A minibinder against a split barrel protein from Polyangiaceae

An arginine stands at one end of this binding site, offering a positive charge beside a sheet lined with tyrosines, methionines and small nonpolar residues. It belongs to the target, a general stress protein from Polyangiaceae with an FMN-binding split barrel domain. All structures and binding effects here are computed rather than measured, and they may be mistaken.

The target sequence is: MSELHALLREFDTAMLVTMTPEGLMRGRPMEIQEPAELMDCDLWFVTEDEAAKTGEIAREHQVAVCCYRPRDRAYISISARATIERNEEKIRSLWKPSWKAWLPAGPTHPHAALLKLYVERAEYWEPEGGRLRVLYEKAKALVQRRSAEDKLNPPKHI

The 66-residue binder starts as: MKDFEVIKKDGELYLKSKDGEEKKIKSVLVFEYPKEGIVVFVFLDDGTAVAFDFEEAVKLFKKLAQ

The two are predicted to dock like this:
Amino acid sequence: MSELHALLREFDTAMLVTMTPEGLMRGRPMEIQEPAELMDCDLWFVTEDEAAKTGEIAREHQVAVCCYRPRDRAYISISARATIERNEEKIRSLWKPSWKAWLPAGPTHPHAALLKLYVERAEYWEPEGGRLRVLYEKAKALVQRRSAEDKLNPPKHI
Amino acid sequence: MKDFEVIKKDGELYLKSKDGEEKKIKSVLVFEYPKEGIVVFVFLDDGTAVAFDFEEAVKLFKKLAQ
């Protein structure tokens, strides 16, 4: 995870890719926040909770984060699970002036939220040698463990 | 330039790497980044993606014009 965080600092724009209920993928530019400032997730953003504006229920869903560096055609591809957390106190305490790009009303902006990501896989295309590196893969280790448990016993509840 | 090839099998599209590994293409998204320009991301069934600039993407998909 620390290698992923360090490498992300070498890229400019992160494209957050989400899926609509209909299965369409949509992207928007976002600012990745300092990982050390929020220790209960792998990546995080500030955003306006659009579901709250429409009365929709906030939920977990699969997202991607895509970064590209034109000078050497390097890229980072991140697969993650995302959650929305409404936390007015944390937003006020962590507030930064740059956040006005997403939250124009300041620390008390209506529907202000934290978007927390839990990385499942992160890949980096190295410009030297033209090789794909896996920087992180959580789900592969978990799947292998669950498969072994399923073969021995009926499904467990945890 | 990345060494990839798009292959059609039984009505499905696959991205084949130089090493011969084939992964099913889930989606092709075209993003306009503020500073980085037009970038094409090919999303695969395993939840990963491969990035191409505009010139690379044109070459990659020309072979499907049949």

In the starting model, the binder lays its strands across the target's sheet. Its Phe31, Phe41 and Phe43 cover a nonpolar patch that includes the target's Met15, Val17 and Cys66, while its Asp53 and Glu56 pair with that arginine, Arg73. Each variant makes replacements in the working design, the best binder so far, and is compared with it.

Val39Met + Phe43Tyr greatly reduces predicted engagement of the target. Binder Val39 originally rests on the target's Tyr68, and Phe43 on its Val17, Met25, Ala64 and Cys66. The variant yields no reliable bound structure. A hydroxyl may be unwelcome in that nonpolar patch, but the longer methionine could equally be responsible.

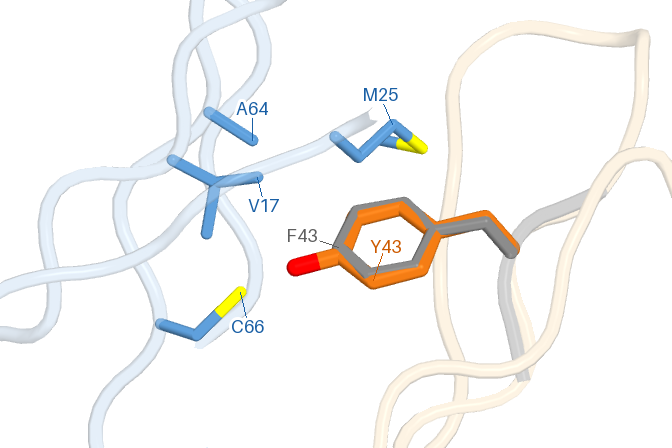
Phe43Tyr laid onto the earlier pose by target Val17, Met25, Ala64 and Cys66, with the old side chain gray, the new one orange and the target's residues blue. In every panel, a dashed line is a polar contact in that particular model; the text follows the consensus of the predictions, so the two can differ.

For Phe43Ile alone, predicted affinity declines sharply, and again the binder cannot be placed with confidence. Isoleucine is nonpolar but shorter than phenylalanine, so in this design it may leave too much of the target's patch uncovered.

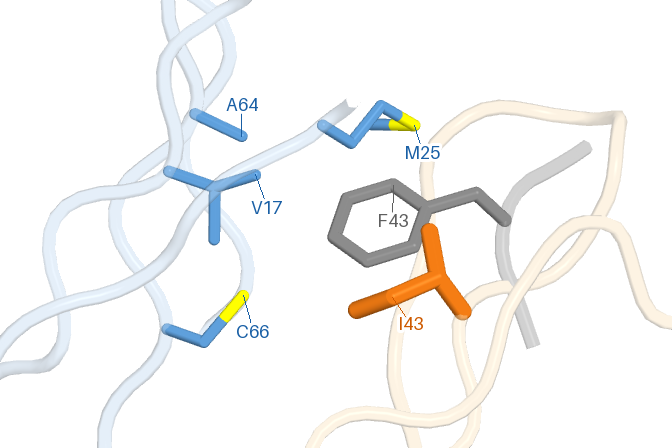
Phe43Ile with target Val17, Met25, Ala64 and Cys66.

With Glu36Phe + Ala49Tyr, the modelled complex weakens greatly and has no dependable geometry. Binder Glu36 hydrogen-bonds to the target's Thr13, which phenylalanine's side chain cannot do. Binder Ala49 makes a backbone hydrogen bond to the target's Ser77, a close approach that may leave little room for tyrosine. Either change could explain the result.

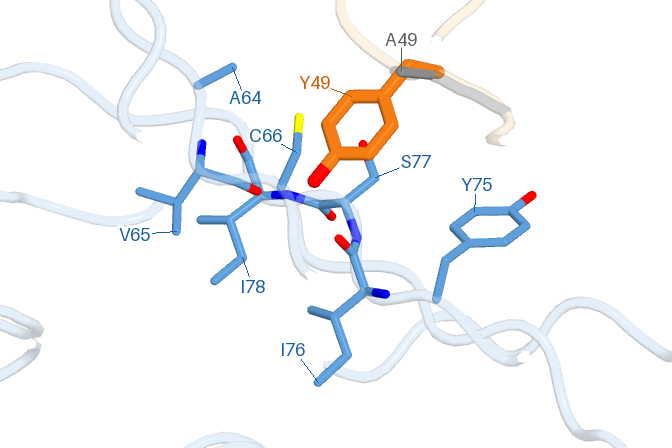
Ala49Tyr laid onto the earlier pose, with target Ala64, Cys66, Tyr75 and Ser77 among the surrounding residues.

The Glu36Lys variant is predicted to bind far worse. The original glutamate lies near the target's Asp12, so a positive charge looks attractive, yet no trustworthy pose emerges. At this stage, the glutamate's bonds to target Thr13 and its contacts with Tyr68 and Pro70 may outweigh the repulsion.

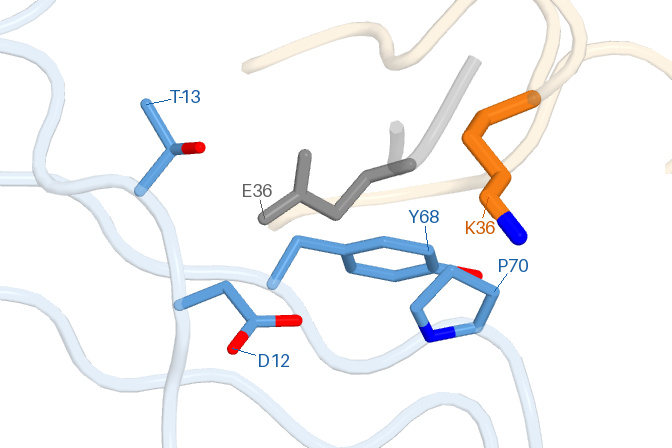
Glu36Lys laid onto the earlier pose beside target Asp12, Thr13, Tyr68 and Pro70.

The Gly47Trp variant is expected to associate more readily and becomes the working design. The binder's glycine only grazes the target's Ser79, whereas tryptophan spreads over its Val17, Met19, Met25, Gln62, Val63 and Ala64. The broad ring probably helps by burying a largely nonpolar surface that glycine, with no side chain, leaves open.

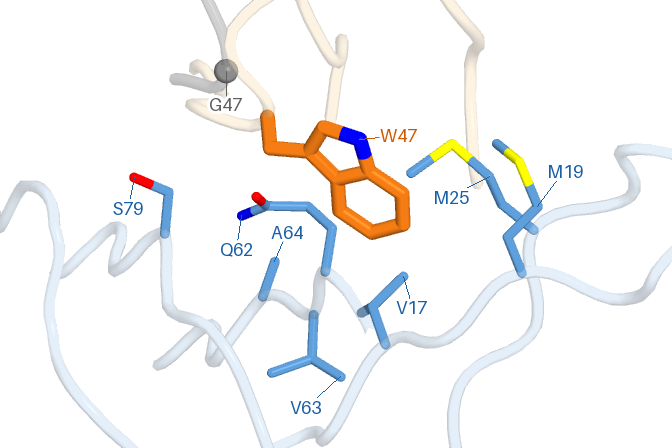
Gly47Trp with target Val17, Met19, Met25, Gln62, Val63, Ala64 and Ser79.

Asp53Trp strongly hinders predicted binding. The binder's tryptophan still lies against the target's Arg73, but the aspartate's salt bridge is gone. Farther away, binder Tyr33 loses contact with target Thr13, and Glu36 loses a hydrogen bond to it. Ring contact appears to be a poor substitute for charge pairing here.

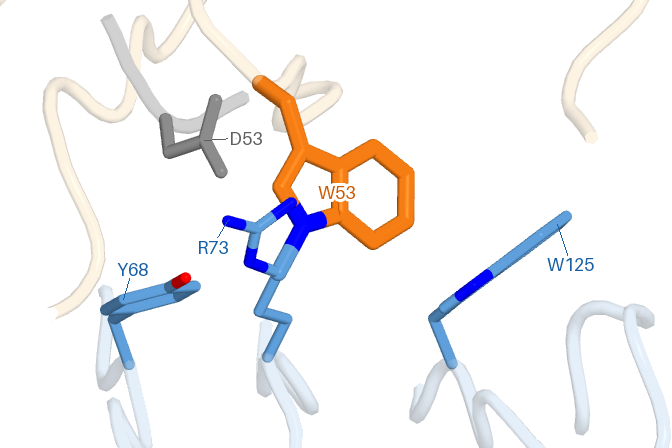
Asp53Trp with target Tyr68, Arg73 and Trp125.

Phe31Ala + Glu56Asp lowers modelled engagement steeply, leaving no credible bound arrangement. Binder Phe31 covers the target's Met15, Val17 and Gly27, which a methyl group could hardly do. Aspartate keeps Glu56's charge but has less reach toward target Arg73. The two effects cannot be separated.

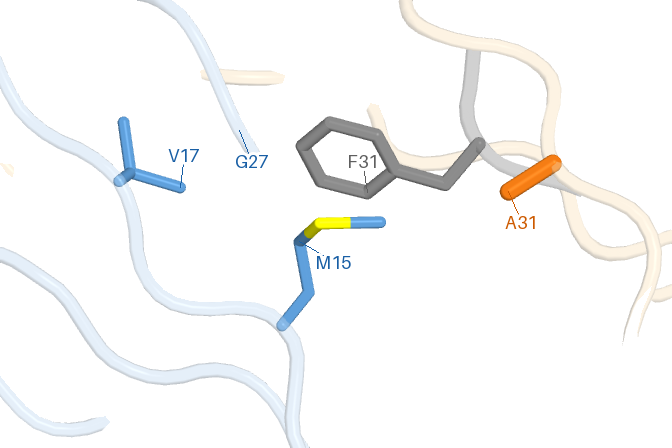
Phe31Ala with target Met15, Val17 and Gly27.

For Ser27Asp + Glu36Gln, computed affinity declines. Binder position 27 touches the target's Met25 as before, but Gln36 retains only target Pro70 and gives up the bonds to Thr13. Binder Tyr33 shifts from the target's Thr13 and Met15 to its Tyr68. The rearranged edge may be the cost, or the new charge beside a methionine.

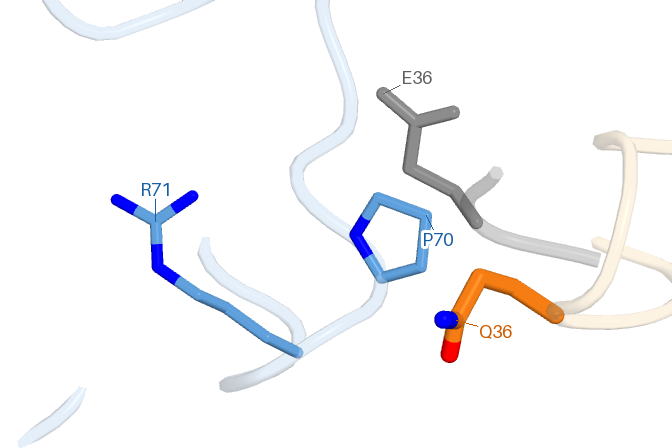
Glu36Gln near target Pro70 and Arg71, with the old binder laid onto the new pose.

Owing to Glu36Asp + Glu56Lys, the predicted complex weakens greatly. Binder Asp36 touches only the target's Pro70, and Tyr33 shifts as in the previous variant. Lys56 turns a salt bridge with target Arg73 into a meeting of like charges. That repulsion is a plausible cause, though it is not tested alone.

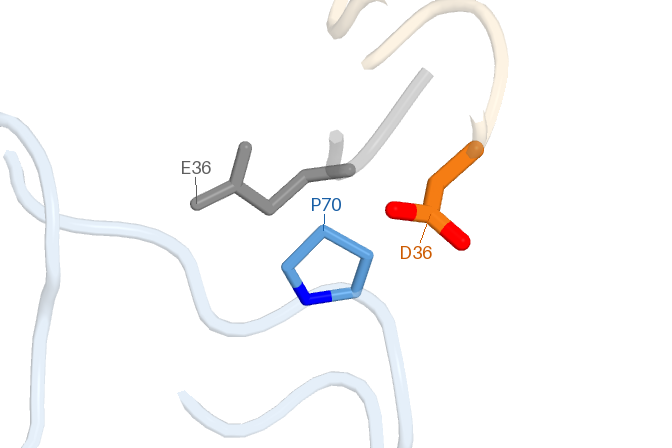
Glu36Asp near target Pro70, with the old binder laid onto the new pose.

With Glu36His + Glu56Ser, the modelled interface binds much worse. Binder His36 also keeps only the target's Pro70, and the short, neutral Ser56 makes no lasting contact. Polar links to target Thr13 and Arg73 thus disappear together, and either loss could matter.

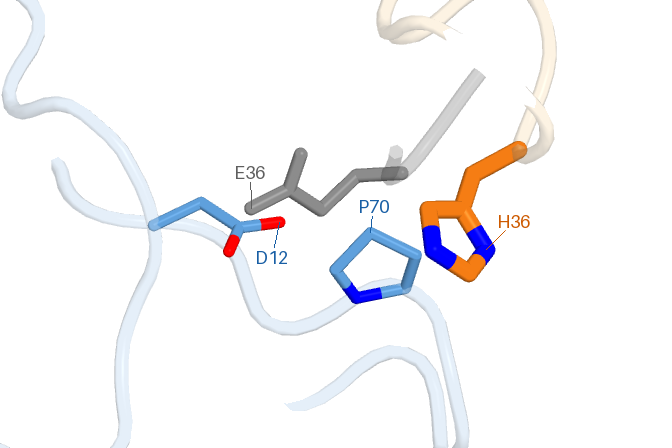
Glu36His near target Asp12 and Pro70, with the old binder laid onto the new pose.

The Lys2Met + Val50Leu variant is predicted to associate less readily. Binder Lys2 hydrogen-bonds to the backbone of target Arg73 and lies along Tyr75 and Trp125; methionine has no amino group and holds none of these contacts. Binder Leu50 meets target Tyr75 as valine does, while Glu36 loses a bond to Thr13. The lost lysine seems the likelier cause.

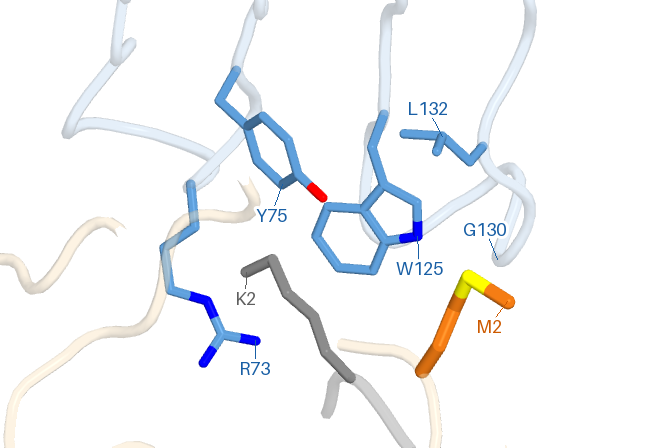
Lys2Met with nearby target residues including Arg73, Tyr75 and Trp125.

Phe31Leu + Phe43Trp severely hinders predicted binding, and no convincing pose remains. Both binder positions stay hydrophobic, but leucine offers less surface to the target's Met15 and Gly27, and tryptophan may crowd the space over its Val17 and Ala64. Shape seems to matter as well as nonpolar character.

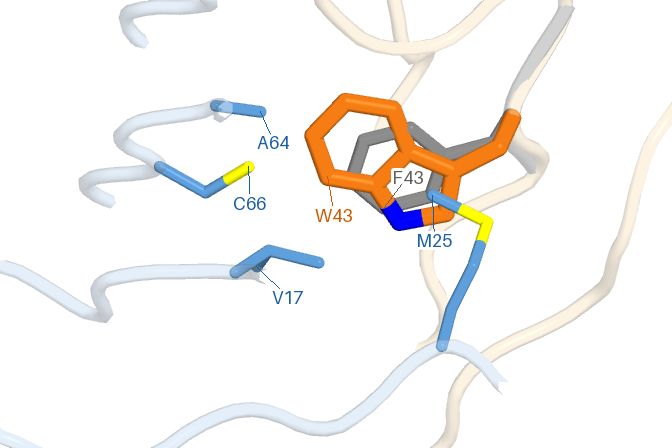
Phe43Trp laid onto the earlier pose by target Val17, Met25, Ala64 and Cys66.

Val50Ala + Ala51Ile improves predicted engagement, and both replacements enter the working design. Binder Ala50 nearly lets go of the target's Tyr75, while Ile51 keeps Tyr68 and Tyr75 and also reaches Cys66. Better filling between the tyrosines is a reasonable explanation, although neither replacement is tested alone. Elsewhere, binder Lys23 gains a salt bridge with target Glu123, close to the like-charged Arg121. Binder Tyr33 moves onto target Tyr68, and Glu36 moves away from Asp12.

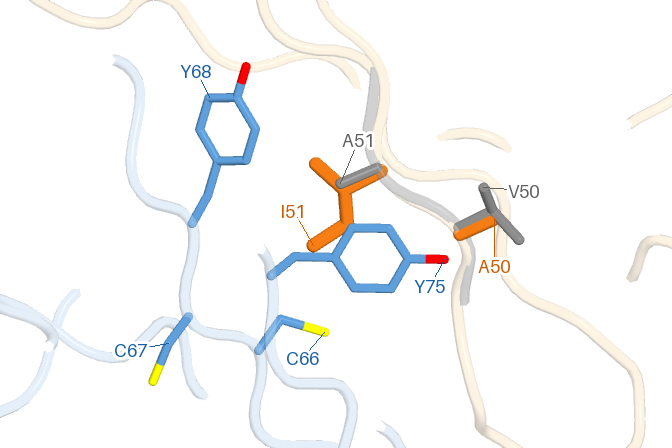
Val50Ala + Ala51Ile with target Cys66, Cys67, Tyr68 and Tyr75.

For Asp19Asn, predicted affinity holds about steady, and the working design keeps its aspartate. Neither side chain in this binder loop makes a persistent contact with the target, which fits the lack of effect.

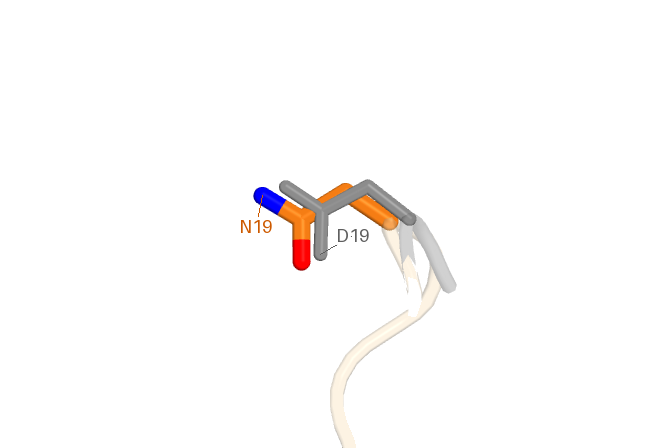
Asp19Asn, with no target residue close enough to be drawn.

With Glu36Asp + Phe43Ile, the modelled complex strengthens, and this variant becomes the working design. Binder Glu36 by now touches only the target's Pro70, so aspartate has no bonds to Thr13 to lose. Binder Ile43 keeps target Val17 and Met25 but releases Ala64 and Cys66. Meanwhile binder Trp47 gains target Thr18, and binder Glu55 forms a salt bridge with Arg73.

Both replacements appeared earlier in variants that fared far worse, but their surroundings have changed. The binder's Trp47 and Ile51 now cover the target's Ala64 and Cys66, perhaps making the phenylalanine dispensable. The gain cannot be assigned to either replacement, but it shows that a verdict on a side chain depends on its neighbours.

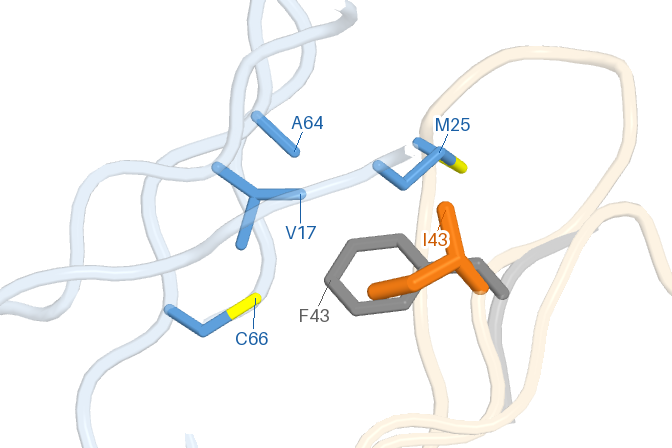
Phe43Ile with target Val17, Met25, Ala64 and Cys66.

The Phe41Tyr + Asp53Pro variant is predicted to bind worse. Binder Tyr41 keeps the phenylalanine's contacts with target Met15 and Cys66, while Pro53 touches target Arg73 without a salt bridge. Binder Lys2 also loses its hold on the target's Arg73, Tyr75 and Trp125. New contacts, including a backbone bond from binder Asp46 to target Ser79, apparently do not compensate.

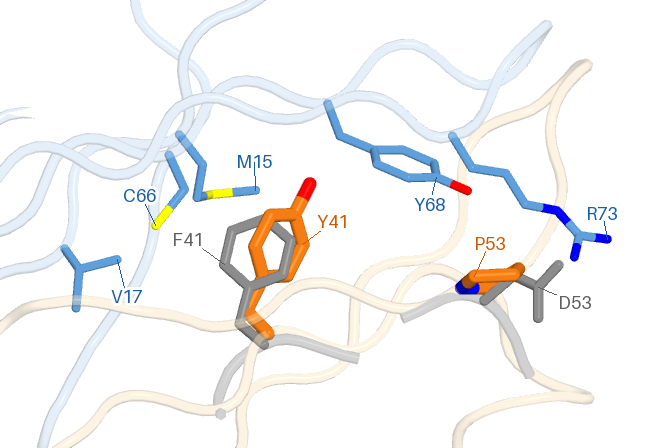
Phe41Tyr + Asp53Pro with target Met15, Val17, Cys66, Tyr68 and Arg73.

The Asp3Asn + Asp53Pro variant is also expected to associate less readily. Binder Asn3, unlike the aspartate, reaches the target, bonding to the backbone of Gly129 and touching Gly130. Yet the salt bridge from binder position 53 and the Lys2 contacts vanish again. Since proline is common to both variants with this pattern, it is the probable cause.

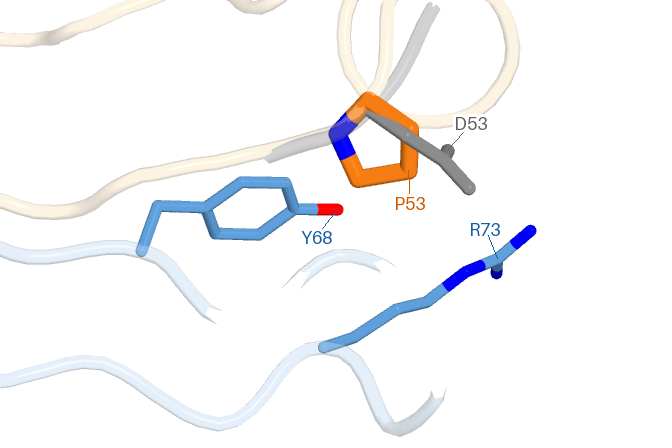
Asp53Pro with target Tyr68 and Arg73.

The best design overall therefore carries Glu36Asp + Phe43Ile + Gly47Trp + Val50Ala + Ala51Ile. It is predicted to bind far better than the starting design, with a confidently modelled interface.

Its sequence is: MKDFEVIKKDGELYLKSKDGEEKKIKSVLVFEYPKDGIVVFVILDDWTAAIFDFEEAVKLFKKLAQ

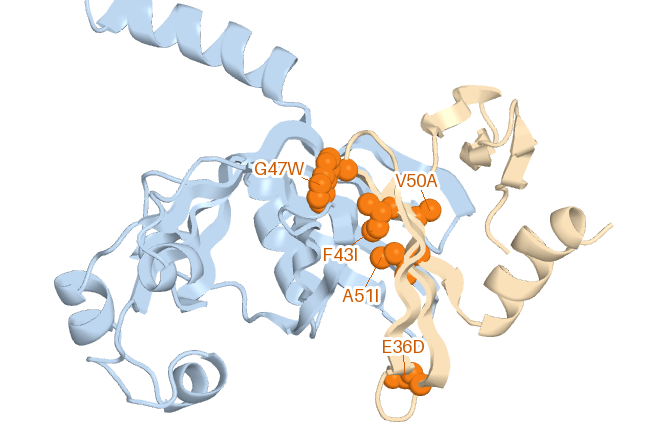
The whole final complex, with the target pale blue, the binder pale orange and the side chains that differ from the start as orange spheres.

The predictions favor a binder that covers this target's nonpolar sheet with well-fitted side chains. The clearest single gain is tryptophan at binder position 47, over the target's Val17, Met19, Met25 and Ala64. The best design also keeps the binder's Phe31 and Phe41 over target Met15, and places isoleucine at 51, beside a small residue at 50, against target Cys66, Tyr68 and Tyr75. Binder position 43 favors a nonpolar residue matched to its neighbours: phenylalanine at first, and isoleucine in the later setting, together with Asp36. Binder Ala49 holds a backbone bond to target Ser77.

Around the target's Arg73, the predictions favor acidic side chains at binder positions 53 and 56, joined by Glu55, with binder Lys2 bonding to the arginine's backbone and lying on target Tyr75 and Trp125. They argue against removing or reversing those charges. They also caution against shrinking binder Phe31 or enlarging positions 43 and 49, although those changes appear only in combination with others.